# Shaping a minibinder against a SpoIIAA-like protein

The target is a SpoIIAA-like protein from Jannaschia. Its binding site is a largely hydrophobic surface formed by strands and their neighbouring helices and loops.

Target sequence: MTSSTIRRVATTNPQVYAFEIDGKVTSDDMEDMANVMNAAFDAHDSVDMLLIFRHFDGSEVGAGFDWASIKSRFRSLTNVGQYVVVGAPDSAADMIELMGKIIPVEAKTFEMAELDKAWTAVDARPV

The starting binder has 63 residues and three helices: MTEEERFYDRQHRRLRAAVIRAARRRGDPDSAAVARRLLRLMDEAPGTPDGWIVYFAFEMFED

A model of the two together, with the target as the first chain:
Amino acid sequence: MTSSTIRRVATTNPQVYAFEIDGKVTSDDMEDMANVMNAAFDAHDSVDMLLIFRHFDGSEVGAGFDWASIKSRFRSLTNVGQYVVVGAPDSAADMIELMGKIIPVEAKTFEMAELDKAWTAVDARPV
Amino acid sequence: MTEEERFYDRQHRRLRAAVIRAARRRGDPDSAAVARRLLRLMDEAPGTPDGWIVYFAFEMFED
């Protein structure tokens, strides 16, 4: 069993789905996360997502369609209430917050030093 | 241009289109202004880790 760049973090709140990103994201990482989120939408009317970027070294490129194929496996994400990102560089954080103003999700960003505030924002703690 | 660069360029164009569609779907001037600012920031950081965080998020949430 090899290490995964995207690791699921179990939380105290069953409607909060948290992931840590540490390394270079692969197509398998994305597929695994998609499967988790699709099951989440089966289990809940509304969920929050928390992404914790401990180290992001870009994403694996493939034959040019891995990301598009992975996207097609995600169901509609209209049931996501909050999209919270921790540890993004300033430029990415700005873009995520602007994105949240034009799509139906409440986007929030925090620095890694503010991780506790991010957990508070989604009303959860890591298990 | 490498295969990796070609892949990133394609994803960048897809995400630009998605931002434009999202703003048009909302239809108000404030959303159009937000989209223009977002597109400018995306164009300044194409194919970087910063850009990938946004591409990843937008791919997940664009209907």

All structures and outcomes here come from computation, not measurement. Each step edits the template, meaning the best design so far, and edits always refer to binder residues.

## The binder's helices and tail

Q: Binder Arg37 touches target Leu98, Asp50 meets target Pro89 and hydrogen-bonds to Ser91, and Met60 touches target Phe74 and Leu77. What does R37V/D50M/M60W do?

A: The modelled interface deteriorates sharply, and no reliable pose emerges. A lost hydrogen bond or an oversized tryptophan could contribute, but the edits cannot be separated.

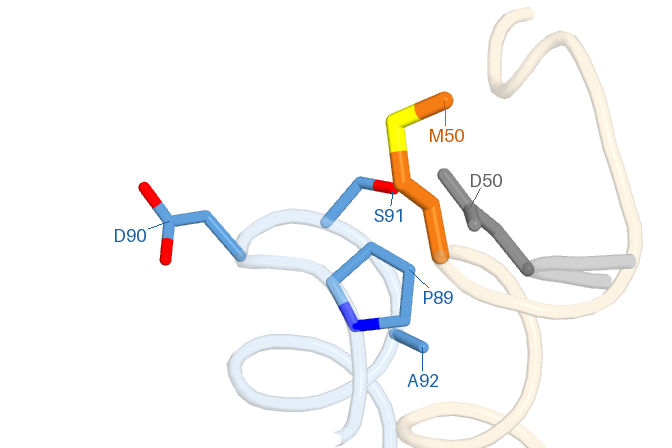
D50M overlaid on the template's pose near target Pro89 and Ser91, with the old side chain gray, the new orange and target residues blue. Each close-up shows one of several predicted models, with close polar atoms joined by dashes; a bond that most other predictions lack is treated as absent in the text.

Q: Binder Arg26 rests on target Ile102, and binder Leu38 on target Met95, Leu98 and Met99. How does R26S/L38F fare?

A: It is expected to be a much weaker binder, and its placement is uncertain. Phenylalanine may crowd the target helix, or serine may be too short to cover Ile102.

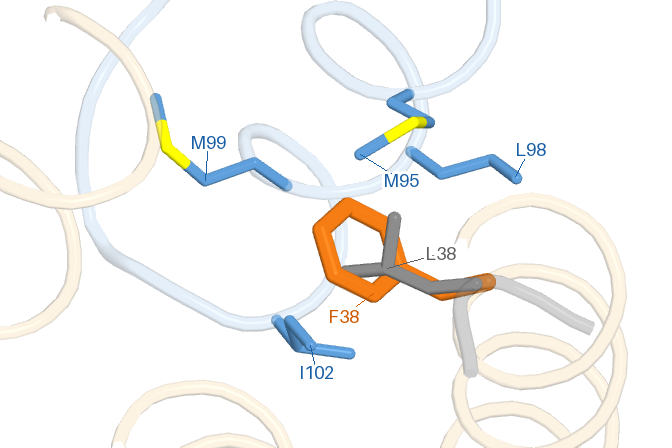
L38F beside target Met95, Leu98 and Met99.

Q: Binder Phe7 touches target Val61 and Trp67, while binder Val54 touches target Ala92 and Met95. What about F7A/V54F?

A: The modelled interface is about unchanged, so the template stays. Neither new residue keeps a consistent target contact, though a neutral pair can conceal opposing effects.

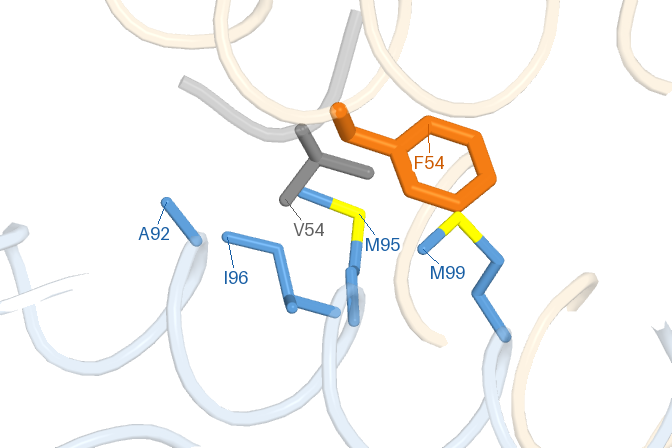
V54F near target Ala92, Met95, Ile96 and Met99.

Q: And V54F alone, replacing that valine beside target Ala92 and Met95?

A: The modelled interface improves, making this the template. Phe54 lies against target Met95, Ile96 and Met99, the pose shifts, and binder Phe56 gains target Ile6, Ile21 and Val25. The larger ring probably fills hydrophobic space, a benefit that F7A apparently cancels in the previous step.

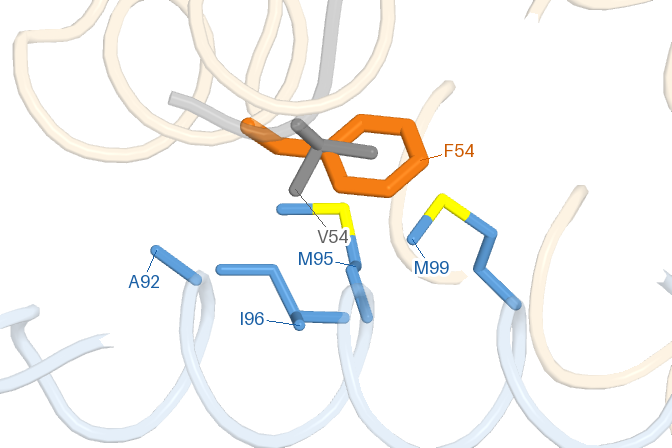
V54F with target Ala92, Met95, Ile96 and Met99.

## Helix 3 and its surroundings

Q: Binder Asp50 meets target Pro89 and Ser91, Phe56 sits among target side chains including Ile21, Met30 and Phe53, and Glu62 grazes target Lys71. What follows from D50R/F56Y/E62D?

A: A far weaker binder is expected. In a shifted pose, Arg50 meets target Asp57, Tyr56 leaves the cluster for target Trp67, and Asp62 still grazes target Lys71. The nonpolar pocket may reject a hydroxyl, although the charge reversal at position 50 could also matter.

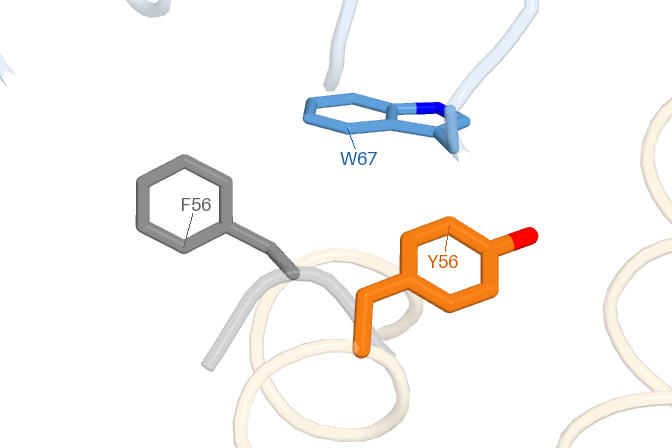
F56Y near target Trp67, with the template overlaid on the variant's pose.

Q: Binder Asp30 has no stable target contact, whereas Ile53 touches target Phe53, Phe56, Pro89 and Ala92. What does D30E/I53M bring?

A: This is expected to be a stronger binder, and both edits carry forward. Met53 keeps those neighbours and adds target Ala88, although binder Asp50 loses its hydrogen bond. Since Glu30 remains unengaged, methionine's flexible reach is a plausible explanation, though untested alone.

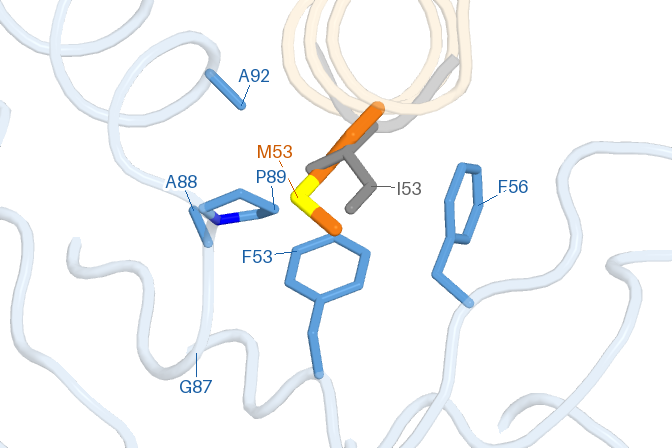
I53M among target Phe53, Phe56, Ala88, Pro89 and Ala92.

## The rim at helices 1 and 2

Q: Binder Ser31 only brushes target Ile102. How does S31E compare?

A: The modelled interface deteriorates. Glu31 now leans on Ile102, but binder Arg26 loses that contact and binder Met60 loses target Met49. A carboxylate is probably a poor cover for this hydrophobic spot.

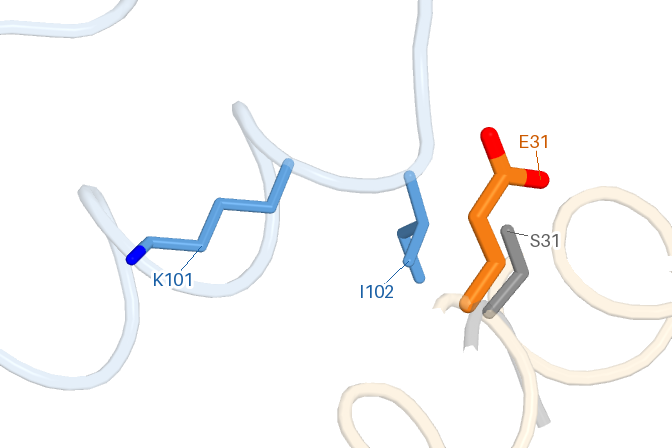
S31E beside target Lys101 and Ile102.

Q: Binder Glu4 and Phe7 both rest on target Val61. What happens with E4D/F7R?

A: The variant is expected to be a weaker binder. Asp4 disengages, Arg7 meets target Ala63, and binder Tyr8 loses its hydrogen bond to the backbone of target Ser59. Shortening one side chain and charging the other likely loosens helix 1 from Val61.

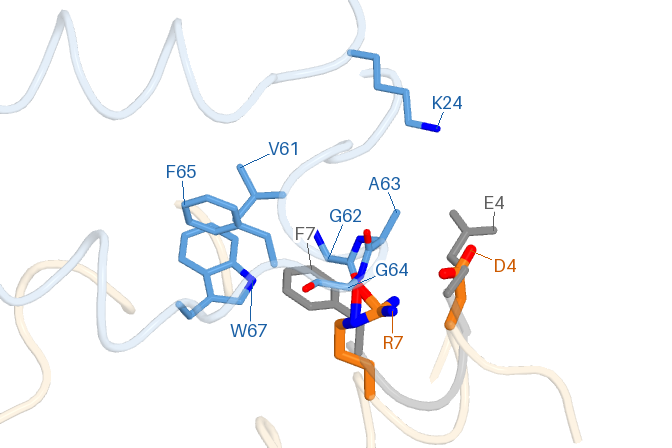
E4D/F7R near target Val61, Gly62 and Ala63.

## The tail and adjoining helices

Q: Binder Ala57 touches target Ile96 and hydrogen-bonds through its backbone to target Tyr83, while binder Met60 touches target Met49, Phe74 and Tyr83. What does A57V/M60P do?

A: The modelled interface improves, and the pair joins the template. Val57 keeps alanine's interactions and adds packing against target Phe53, Tyr83 and Val85. Pro60 meets target Trp67 and Phe74, and binder Phe61 also gains Phe74. Valine may fill a gap over the strands while proline steadies the tail, but their shares are unknown.

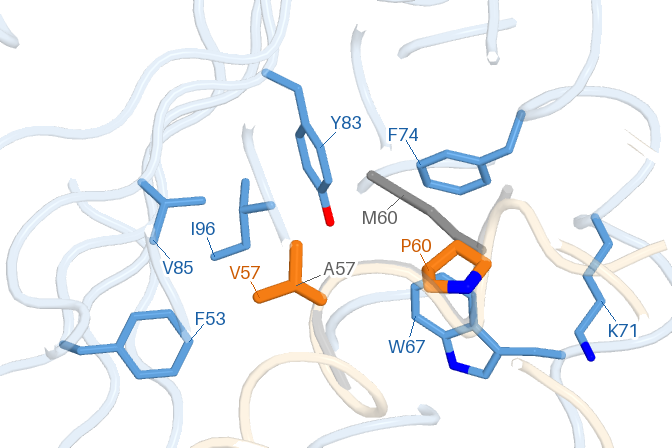
A57V/M60P among target Phe53, Trp67, Phe74, Tyr83 and Val85.

Q: Binder Ala45 grazes target Met95, and binder Phe61 contacts target Phe74, Tyr83, Ile103 and Val105. Where does A45N/F61Y lead?

A: The modelled interface deteriorates greatly. Asn45 settles against Met95, but Tyr61 retains only Ile103, the binder shifts, and its Phe56 loses target Ile21. Either new polar group, or their combination, may disturb the seating.

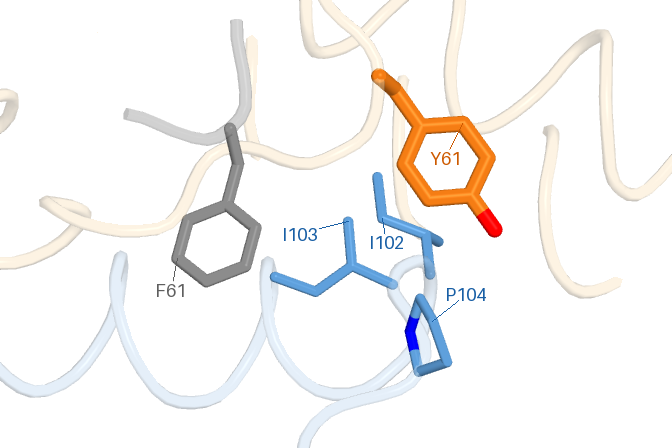
F61Y near target Ile102, Ile103 and Pro104, with the template overlaid on the variant's pose.

Q: Binder Glu59 touches target Gly64. With Phe61 starting in the same hydrophobic patch, how does E59K/F61Y fare?

A: A weaker binder is expected. Lys59 meets target Trp67, and Tyr61 meets target Leu77, Met99 and Ile103. Binder Glu62 loses a salt bridge to target Lys71 and a backbone hydrogen bond to target Arg75, suggesting a less secure tail.

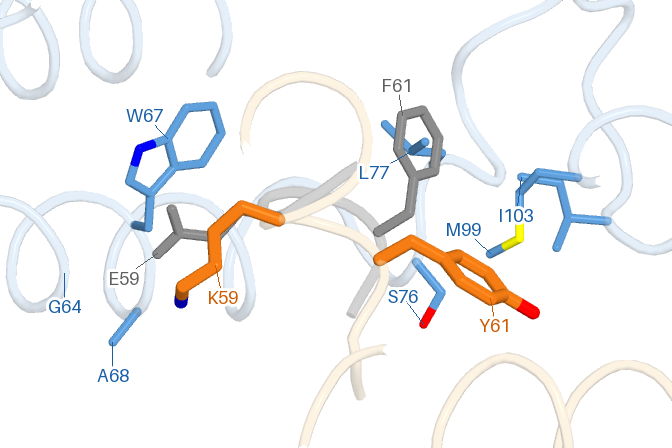
E59K/F61Y with target Gly64, Trp67, Leu77, Met99 and Ile103.

Q: Binder Leu38 and Leu41 share target Met95, with Leu38 also covering target Leu98 and Met99. What comes of L38R/L41V?

A: The modelled interface deteriorates severely, leaving no dependable pose. Burying a charge against a hydrophobic helix is a likely cost, and the shorter valine may add to it.

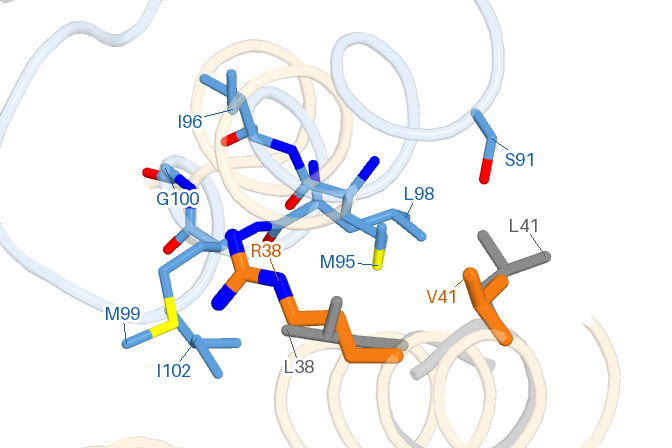
L38R/L41V overlaid on the template's pose near target Met95, Leu98 and Met99.

Q: What does F61Y do alone, where phenylalanine touches target Phe74, Tyr83, Ile103 and Val105?

A: Predicted binding stays about level, and the template keeps phenylalanine. Tyr61 contacts target Met99 and Ile103, while gains and losses elsewhere seem to balance. The earlier setbacks involving F61Y therefore probably depend on its partner edits or on the combinations.

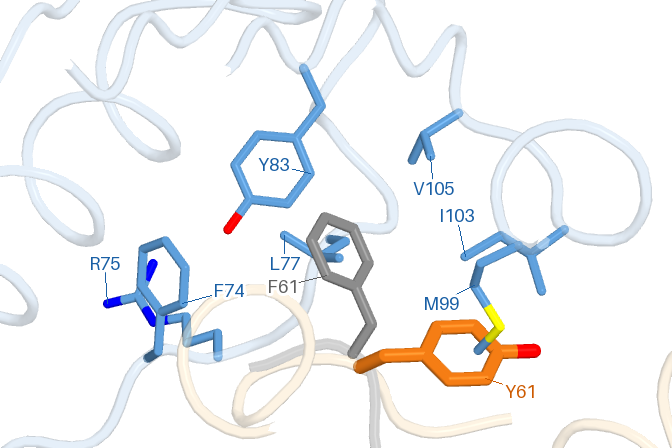
F61Y among target Phe74, Tyr83, Met99 and Ile103.

## Across the three helices

Q: Binder Phe7 lies on target Val61 and Gly62, and binder Ala22 on target Ile102. What is the effect of F7L/A22G?

A: It is expected to be a much weaker binder, with no trustworthy placement. Leucine lacks the flat ring, while glycine removes a contacting methyl and may destabilize helix 1. Either could be responsible.

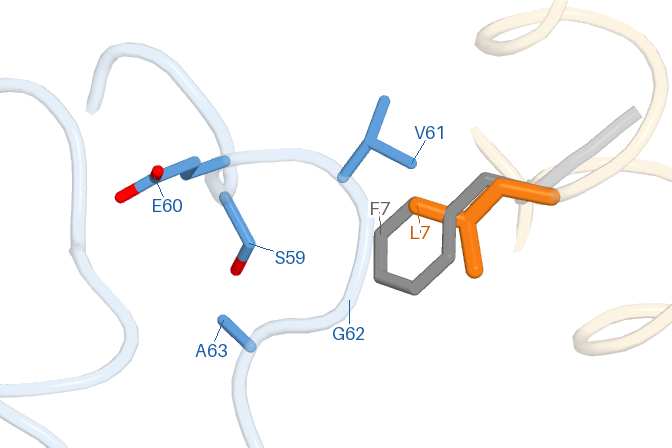
F7L overlaid on the template's pose near target Val61 and Gly62.

Q: Binder Val34 touches target Leu98, Lys101 and Ile102, Asp50 meets target Pro89 and Ser91, and Phe56 fills the pocket around target Ile21. What about V34T/D50G/F56Q?

A: The modelled interface deteriorates steeply. Thr34 keeps valine's neighbours, but Gly50 hardly reaches the target. Gln56 hydrogen-bonds to target Ser59 yet retains only target Val25 and Phe56 from the pocket. That bond probably cannot repay the packing lost at both positions.

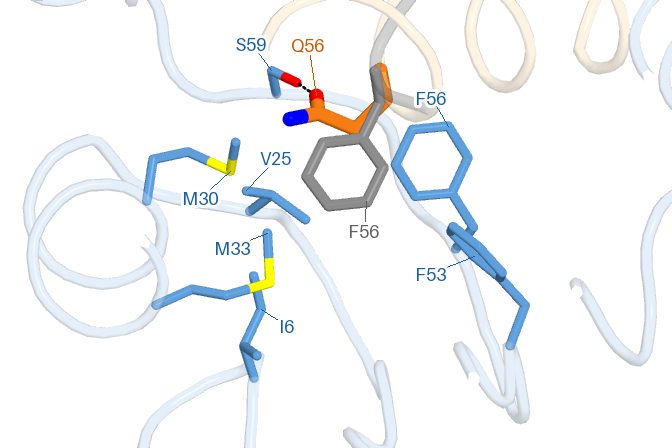
F56Q among target Ile6, Val25, Phe56 and Ser59.

Q: Binder Ala18 has no regular target contact, while Ala45 and Gly51 skim target Met95. How does A18R/A45N/G51Y turn out?

A: A stronger binder is expected, and all three edits are kept. Asn45 rests on Met95, which Tyr51 only brushes, and Arg18 grazes target Met99. Binder Leu41, Asp50 and Phe58 gain target Asp94, Ala92 and Leu77 respectively, while helix 1 loses some contacts. These changes offer no clear explanation, but they show that Asn45 is acceptable in this setting.

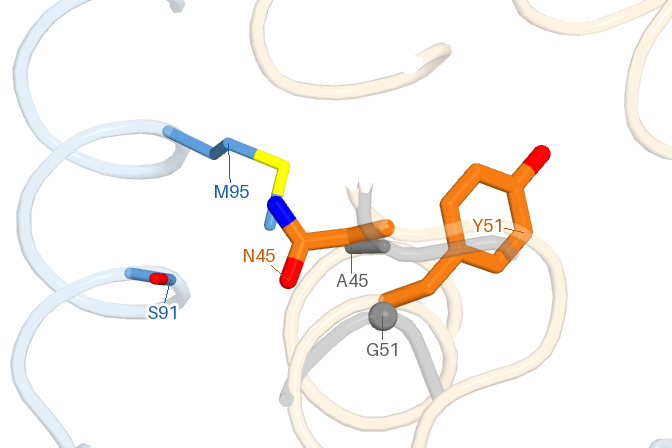
A45N/G51Y near target Ser91 and Met95.

## The whole interface

The best design combines A18R/D30E/A45N/G51Y/I53M/V54F/A57V/M60P. Its interface is confidently modelled, and it is expected to be a far stronger binder than the starting design.

Final sequence: MTEEERFYDRQHRRLRARVIRAARRRGDPESAAVARRLLRLMDENPGTPDYWMFYFVFEPFED

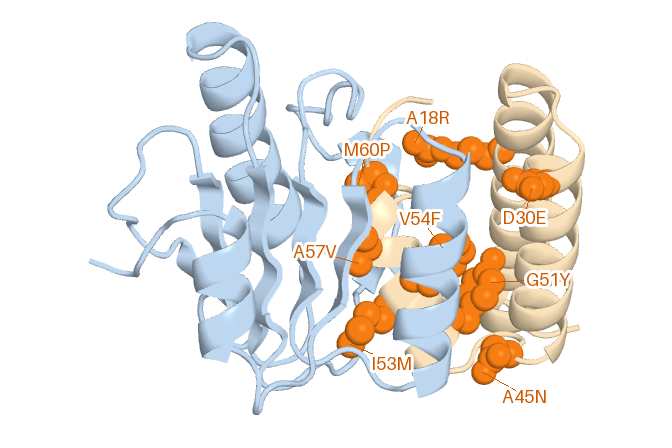
The final complex, with the target pale blue, the binder pale orange and side chains that differ from the start as orange spheres.

The predictions favor a binder whose third helix fills the hydrophobic site: methionine at 53 near target Ala88, phenylalanine at 54 against target Met95, Ile96 and Met99, phenylalanine at 56 beside target Ile21, and valine at 57 over the strands. Binder Phe58, Pro60 and Phe61 extend this surface, with tyrosine tolerated at 61 as a lone edit. Among the gains, only V54F is isolated.

Around that core, the predictions favor keeping binder Val34, Leu38 and Leu41 against the target helix bearing Met95 and Leu98, binder Ala22 and Arg26 on target Ile102, binder Phe7 on target Val61, and binder Asp50 beside target Ser91.

They disfavor glutamate at binder position 31. On the less certain evidence of combined edits, they also disfavor polar groups at 56, charge or aromatic bulk at 38, lysine at 59, and replacing Phe7 or Asp50.